Editing a minibinder against an archaeal Nmd3 protein

Our target is an Nmd3 N-terminal domain-containing protein from Archaea: MVRSLVGKHNKYFEGILQLRNPNQKVVDFVNNDLKNGNIAVSKAEEVKNGVDYYLSDNDYTLALSKRLQQKFGGEVKISSTLHTKIRGKDAYRVTALFRLPSFSKGDLVDYGGDEFIVKAMGKDIVLIGHGKNTKKHHLRYREMSQIKKIDRENVED

We start from this minibinder: QESEDEEIREFLRYMRRQYRRLVRELDEDGRDLDEDDLDFMLRQPKLALEELIEFLMDNREKMTEENFKILMEIIEMFMELIEKIKRMIRRKQ

Every structure and effect on binding described here is computed, and none is measured in a laboratory.

Mutant 1. After M to E at position 57, the binder is predicted to hold the target about as tightly as the parent sequence, our best design so far. This position, in the binder's second helix, makes no lasting contact with the target as either methionine or glutamate, which may explain the indifference. We keep methionine.

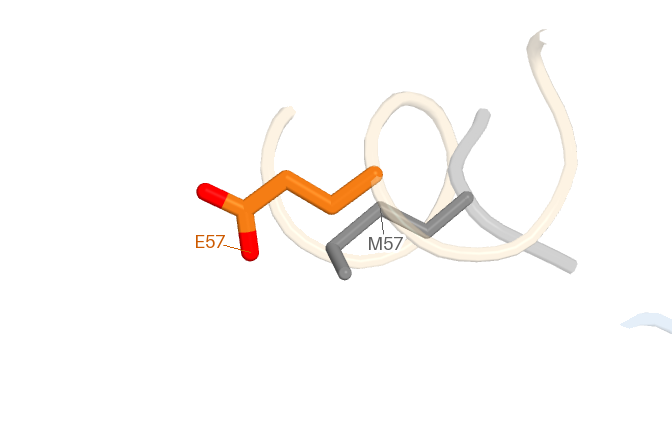
M to E at position 57, with the old side chain gray and the new one orange; target residues, blue in close-ups, are too distant to appear. Only one of the repeated predictions is pictured each time, with dashes for its possible hydrogen bonds; only those that persist from model to model count as bonds in the text.

Mutant 2. Following D to S at position 39, the target is expected to be bound far worse. In the second helix, D39 hydrogen-bonds to target Q18 and forms a salt bridge with target R20, despite the like charge of target D52 nearby. The mutant cannot be placed reliably, perhaps because serine is too short and lacks the charge to pair with arginine.

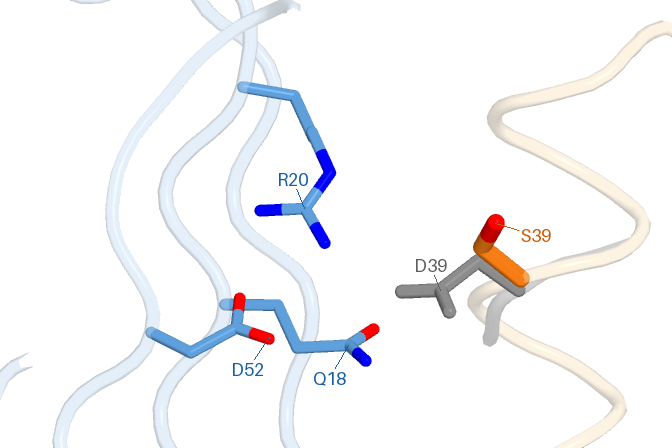
D to S at position 39, overlaid on the parent's pose, with target Q18, R20 and D52.

Mutant 3. D to E at position 37 is likely an improvement in predicted binding. This second-helix residue keeps its salt bridges to target K77 and R99 and now also rests against K77. The extra methylene may give a better fit, although the acid approaches target E75 and binder Y14 loses its hydrogen bond to the backbone of target L82. This becomes the parent sequence.

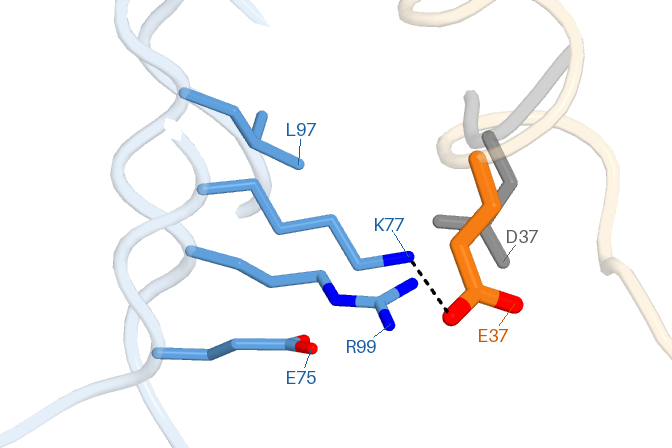
D to E at position 37, with target E75, K77, L97 and R99.

Mutant 4. The L to S edit at position 47 sharply reduces predicted affinity. Leucine, on the second helix, lies against target F13 and R93, and with serine no dependable binding arrangement emerges. A small polar group probably cannot cover an aromatic ring and the hydrocarbon stretch of an arginine.

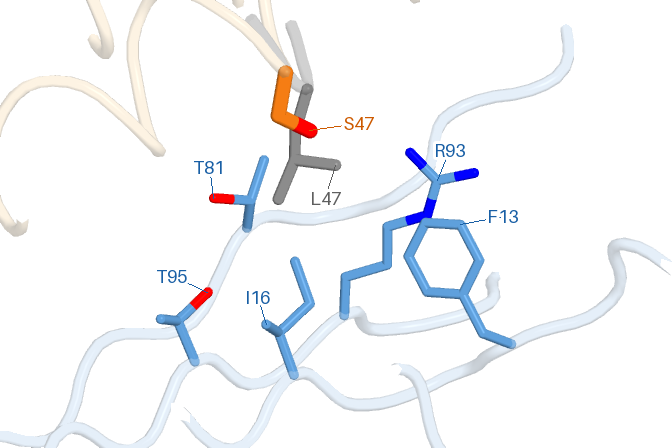
L to S at position 47, with target F13, I16, T81, R93 and T95.

Mutant 5. D to W at position 39 raises a flag for a large predicted affinity loss. Tryptophan cannot replace the salt bridge to target R20, and the binder's placement becomes uncertain. Small and large neutral side chains have now both failed, which points toward the missing charge.

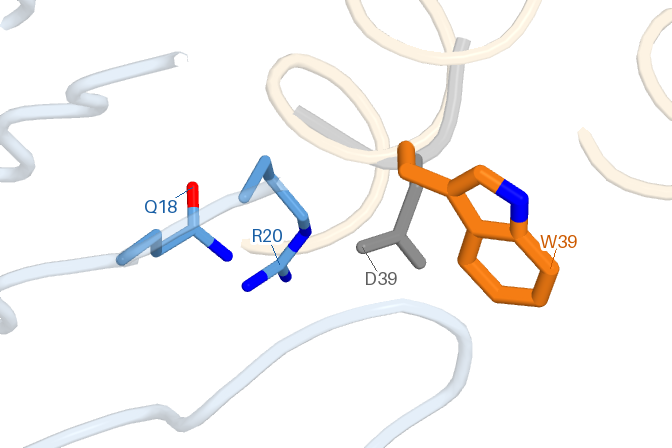
D to W at position 39, with target Q18 and R20.

Mutant 6. With Q to F at position 93, computed binding comes out weaker than for the parent sequence. The binder's terminal glutamine just grazes target K48, while phenylalanine finds no stable partner. Binder E37 also stops resting against target K77, though the contacts do not show why.

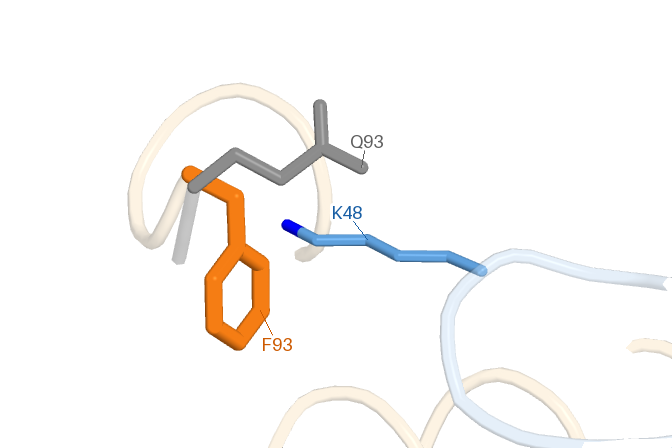
Q to F at position 93, with target K48.

Mutant 7. After D to E at position 36, the binder is predicted to hold on far more loosely. In the second helix, D36 nestles against target R20, N49 and R99, forming salt bridges with the arginines and a hydrogen bond with the asparagine. Glutamate keeps the charge, yet yields no convincing complex. The lengthening that helps at position 37 seems not to fit here.

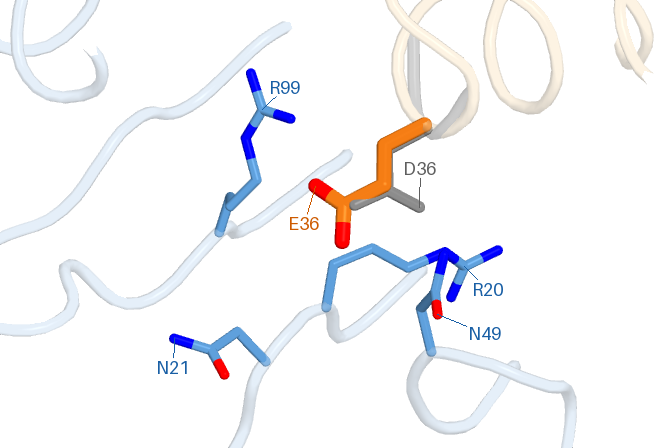
D to E at position 36, overlaid on the parent's pose, with target R20, N21, N49 and R99.

Mutant 8. Following E to W at position 54, we expect the target to be bound worse than by the parent sequence. This second-helix glutamate only brushes target H83, and tryptophan, for all its surface, makes no persistent contact. So faint a change does little to explain the loss.

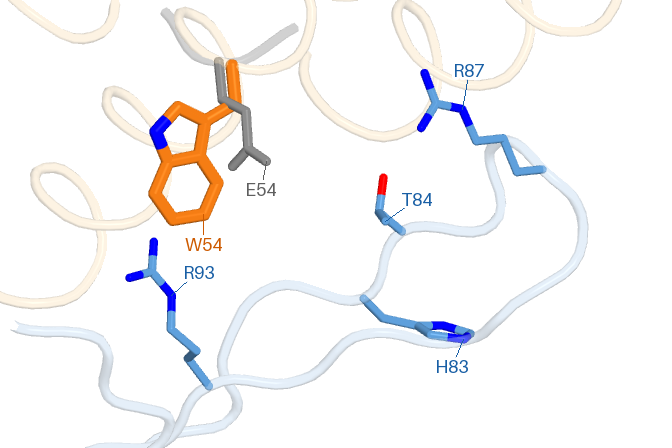
E to W at position 54, with target H83, T84, R87 and R93.

Mutant 9. L to R at position 47 is likely a major setback for predicted binding, and the binder has no clear placement. Where leucine meets target F13 and R93, arginine would bring a positive charge beside another. Together with the serine result, this suggests a need for a nonpolar side chain.

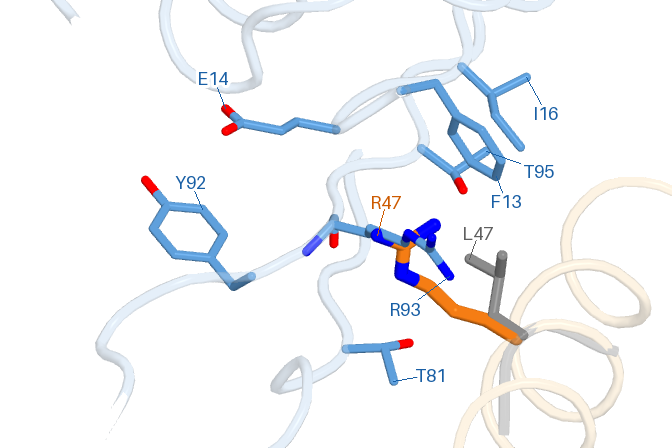
L to R at position 47, overlaid on the parent's pose, with target residues including F13, I16 and R93.

Mutant 10. The E to R edit at position 7 reduces modelled affinity. Glutamate reaches from the binder's first helix to lean on target I86, and arginine does not maintain that contact. Target K85 and R87 flank that isoleucine, so a positive charge may be unwelcome.

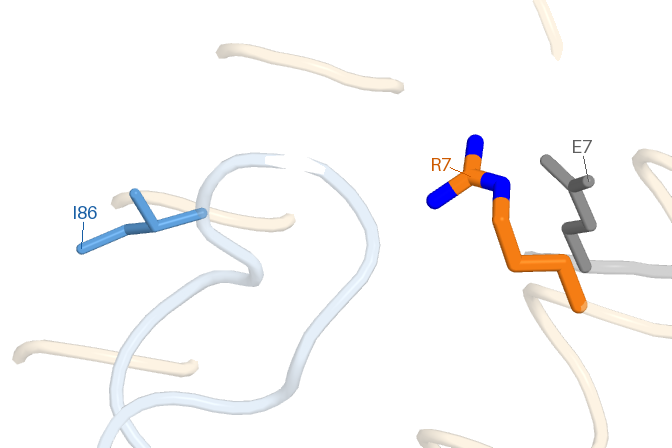
E to R at position 7, with target I86.

Mutant 11. For D to A at position 58, the prediction flags a large affinity loss, with no trustworthy complex. Yet D58, in the second helix, has no consistent target partner in the parent sequence. The contacts leave this result unexplained.

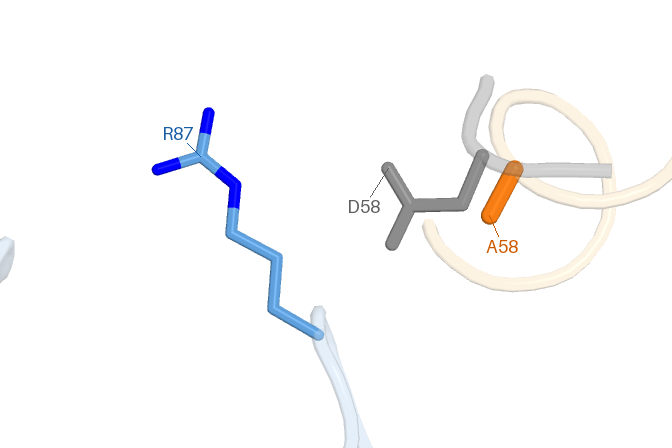
D to A at position 58, with target R87.

Mutant 12. With V to L at position 23, E to G at position 51 and E to F at position 54, predicted binding comes out far weaker. In the parent sequence, first-helix V23 has no regular target contact, E51 lies against and hydrogen-bonds to target H83, and E54 skims that histidine. The mutant has no settled placement. Glycine may loosen the second helix, but we cannot separate the edits.

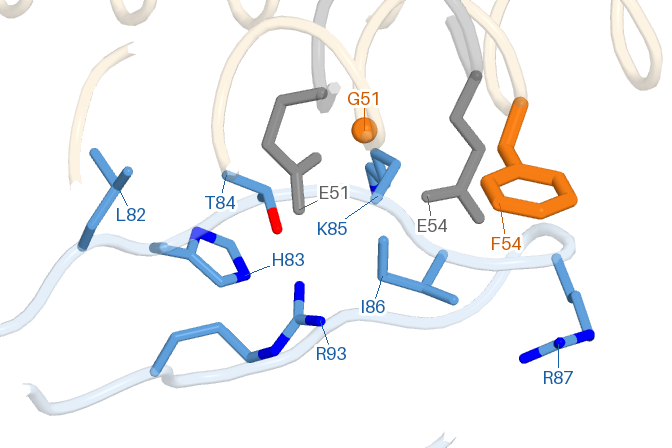
E to G at position 51 and E to F at position 54, with target L82 through R87 and R93.

Mutant 13. After D to S at position 39, now alongside binder E37, the binder is predicted to hold on far more loosely than the parent sequence. Again the acid that pairs with target R20 is gone and the complex is uncertain. E37 apparently cannot compensate.

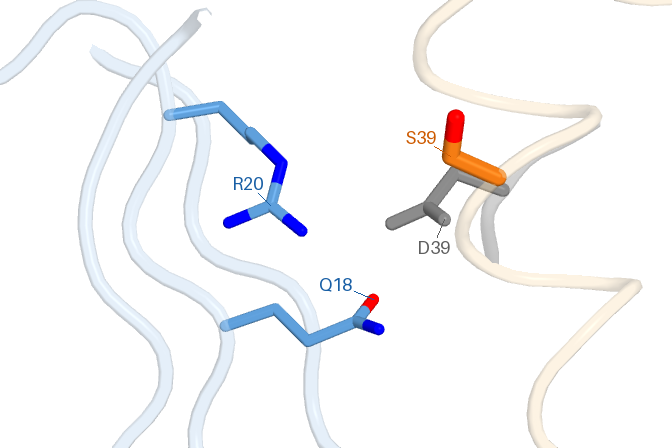
D to S at position 39, overlaid on the parent's pose, with target Q18 and R20.

Mutant 14. Following D to N at position 36, the target is expected to be bound far worse, with no reliable arrangement. Asparagine has nearly the shape of aspartate but cannot form salt bridges with target R20 and R99. Taken with mutant 7, this suggests that both charge and length matter.

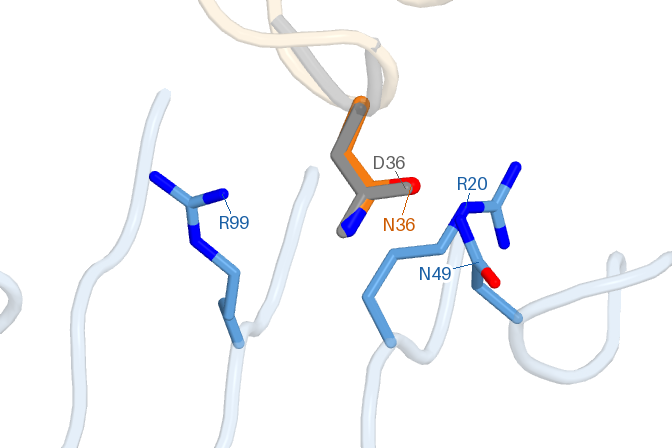
D to N at position 36, overlaid on the parent's pose, with target R20, N49 and R99.

Mutant 15. R to Q at position 43 is likely a gain in predicted binding. Like arginine, glutamine extends from the second helix to target I16 and T95, but it gives up the salt bridge to target D52 and the hydrogen bond to target Y54. Binder E37 also loses its close fit against target K77. Those losses do not explain a gain; perhaps a neutral side chain costs less to bury here. This becomes the parent sequence.

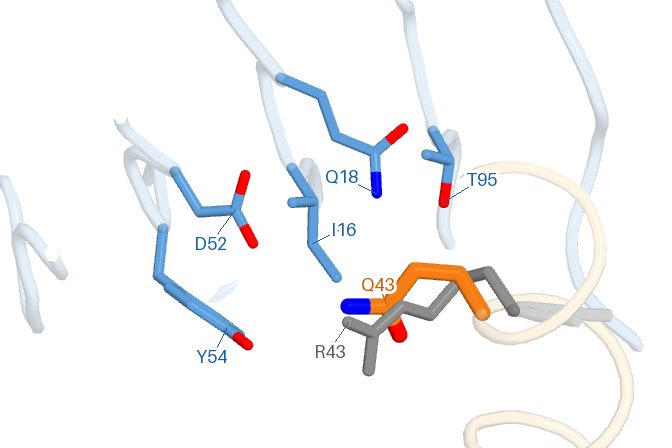
R to Q at position 43, with target I16, Q18, D52, Y54 and T95.

Mutant 16. Together, D to Q at position 36, D to Y at position 39 and F to L at position 55 greatly reduce predicted affinity and leave the binder's placement unresolved. Both acids facing target R20 disappear, whereas second-helix F55 has only a glancing contact with target T84 to lose. Earlier mutants make the acids the likelier cause, though no edit is isolated here.

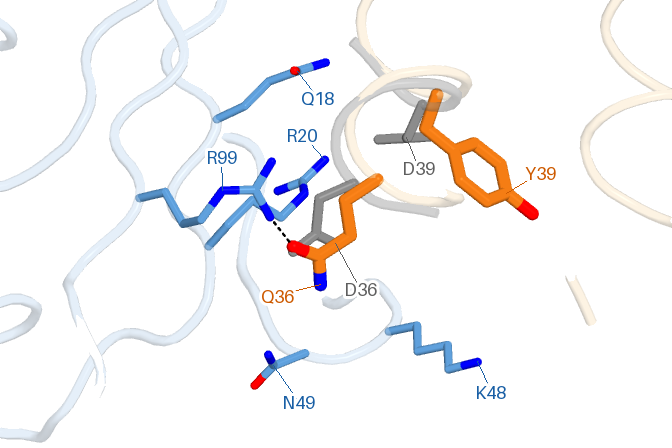
D to Q at position 36 and D to Y at position 39, with target Q18, R20, K48, N49 and R99.

Mutant 17. For F to W at position 11, E to A at position 51 and M to E at position 57, the prediction flags an affinity gain. Where first-helix F11 merely grazes target T84, tryptophan lies against target T84 and K85 and hydrogen-bonds to the backbone of target H83, as its ring NH allows. Binder E51, which in the parent touches target L82 and hydrogen-bonds to the T84 backbone, gives way to an alanine resting on T84. Position 57 stays unengaged.

The binder also shifts: its Y14 meets target H83 and hydrogen-bonds to that backbone, and its E37 settles against target K77 again, while its L47 leaves target T81 and its E50 loses a salt bridge to target R93. We carry all three edits forward without crediting any one alone.

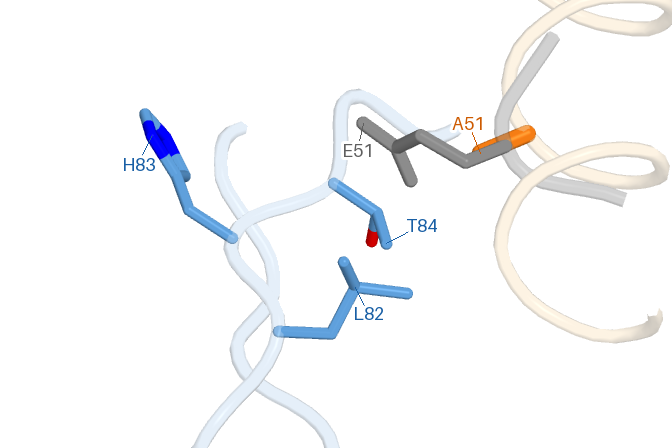
E to A at position 51, with target L82, H83 and T84.

Mutant 18. With N to Y at position 59, computed binding comes out about equal to that of the parent sequence. This second-helix asparagine has no lasting partner, whereas tyrosine lies against target I86 and R87, and binder E4 gains a salt bridge to that arginine. Added contacts need not improve a prediction, and we keep asparagine.

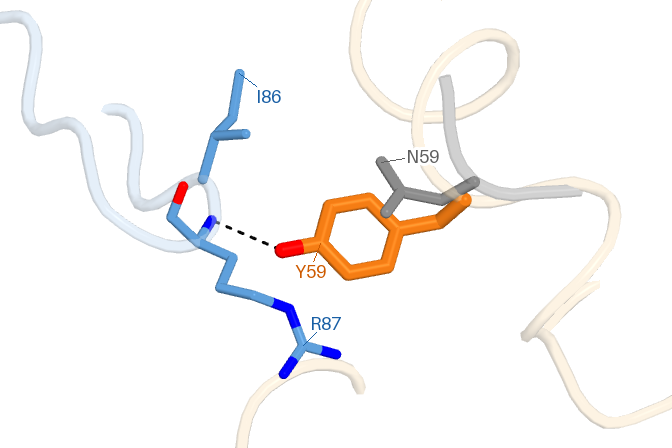
N to Y at position 59, with target I86 and R87.

The best design combines W11, E37, Q43, A51 and E57. Its interface is confidently modelled, and it is predicted to bind far better than the start: QESEDEEIREWLRYMRRQYRRLVRELDEDGRDLDEDELDFMLQQPKLALEALIEFLEDNREKMTEENFKILMEIIEMFMELIEKIKRMIRRKQ

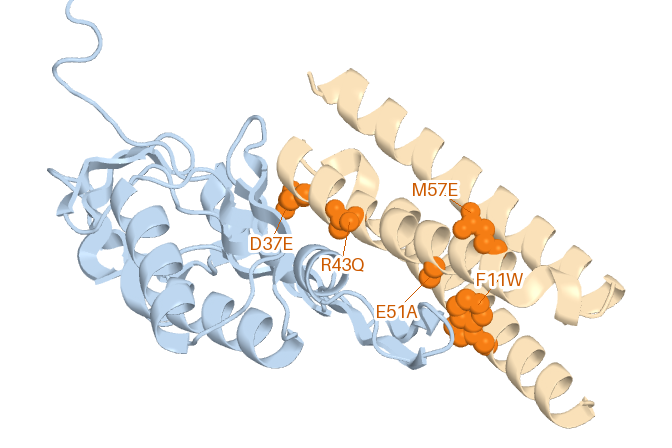
The final complex, with the target pale blue, the binder pale orange and side chains that differ from the start as orange spheres.

So what does this target want? The predictions favor an acidic start to the binder's second helix: aspartate at 36 for target R20, N49 and R99, aspartate at 39 for target R20, and the longer glutamate at 37 for target K77 and R99. Binder D34 and E35 add salt bridges, and binder F40 spreads across the target's strands, though no mutant tests these three.

Further along, the predictions favor neutral glutamine over arginine at 43, against target I16 and T95, and nonpolar leucine at 47, against target F13 and I16. Tryptophan at 11 and alanine at 51 appear to suit the target's H83 to K85 stretch, but are supported only as a set with binder E57.

They argue against neutralizing binder position 36 or 39, lengthening 36, or making 47 polar. They also disfavor arginine at 7, tryptophan at 54, phenylalanine at 93 and especially alanine at 58, whose aspartate hydrogen-bonds to the backbone of target R87 in the final design.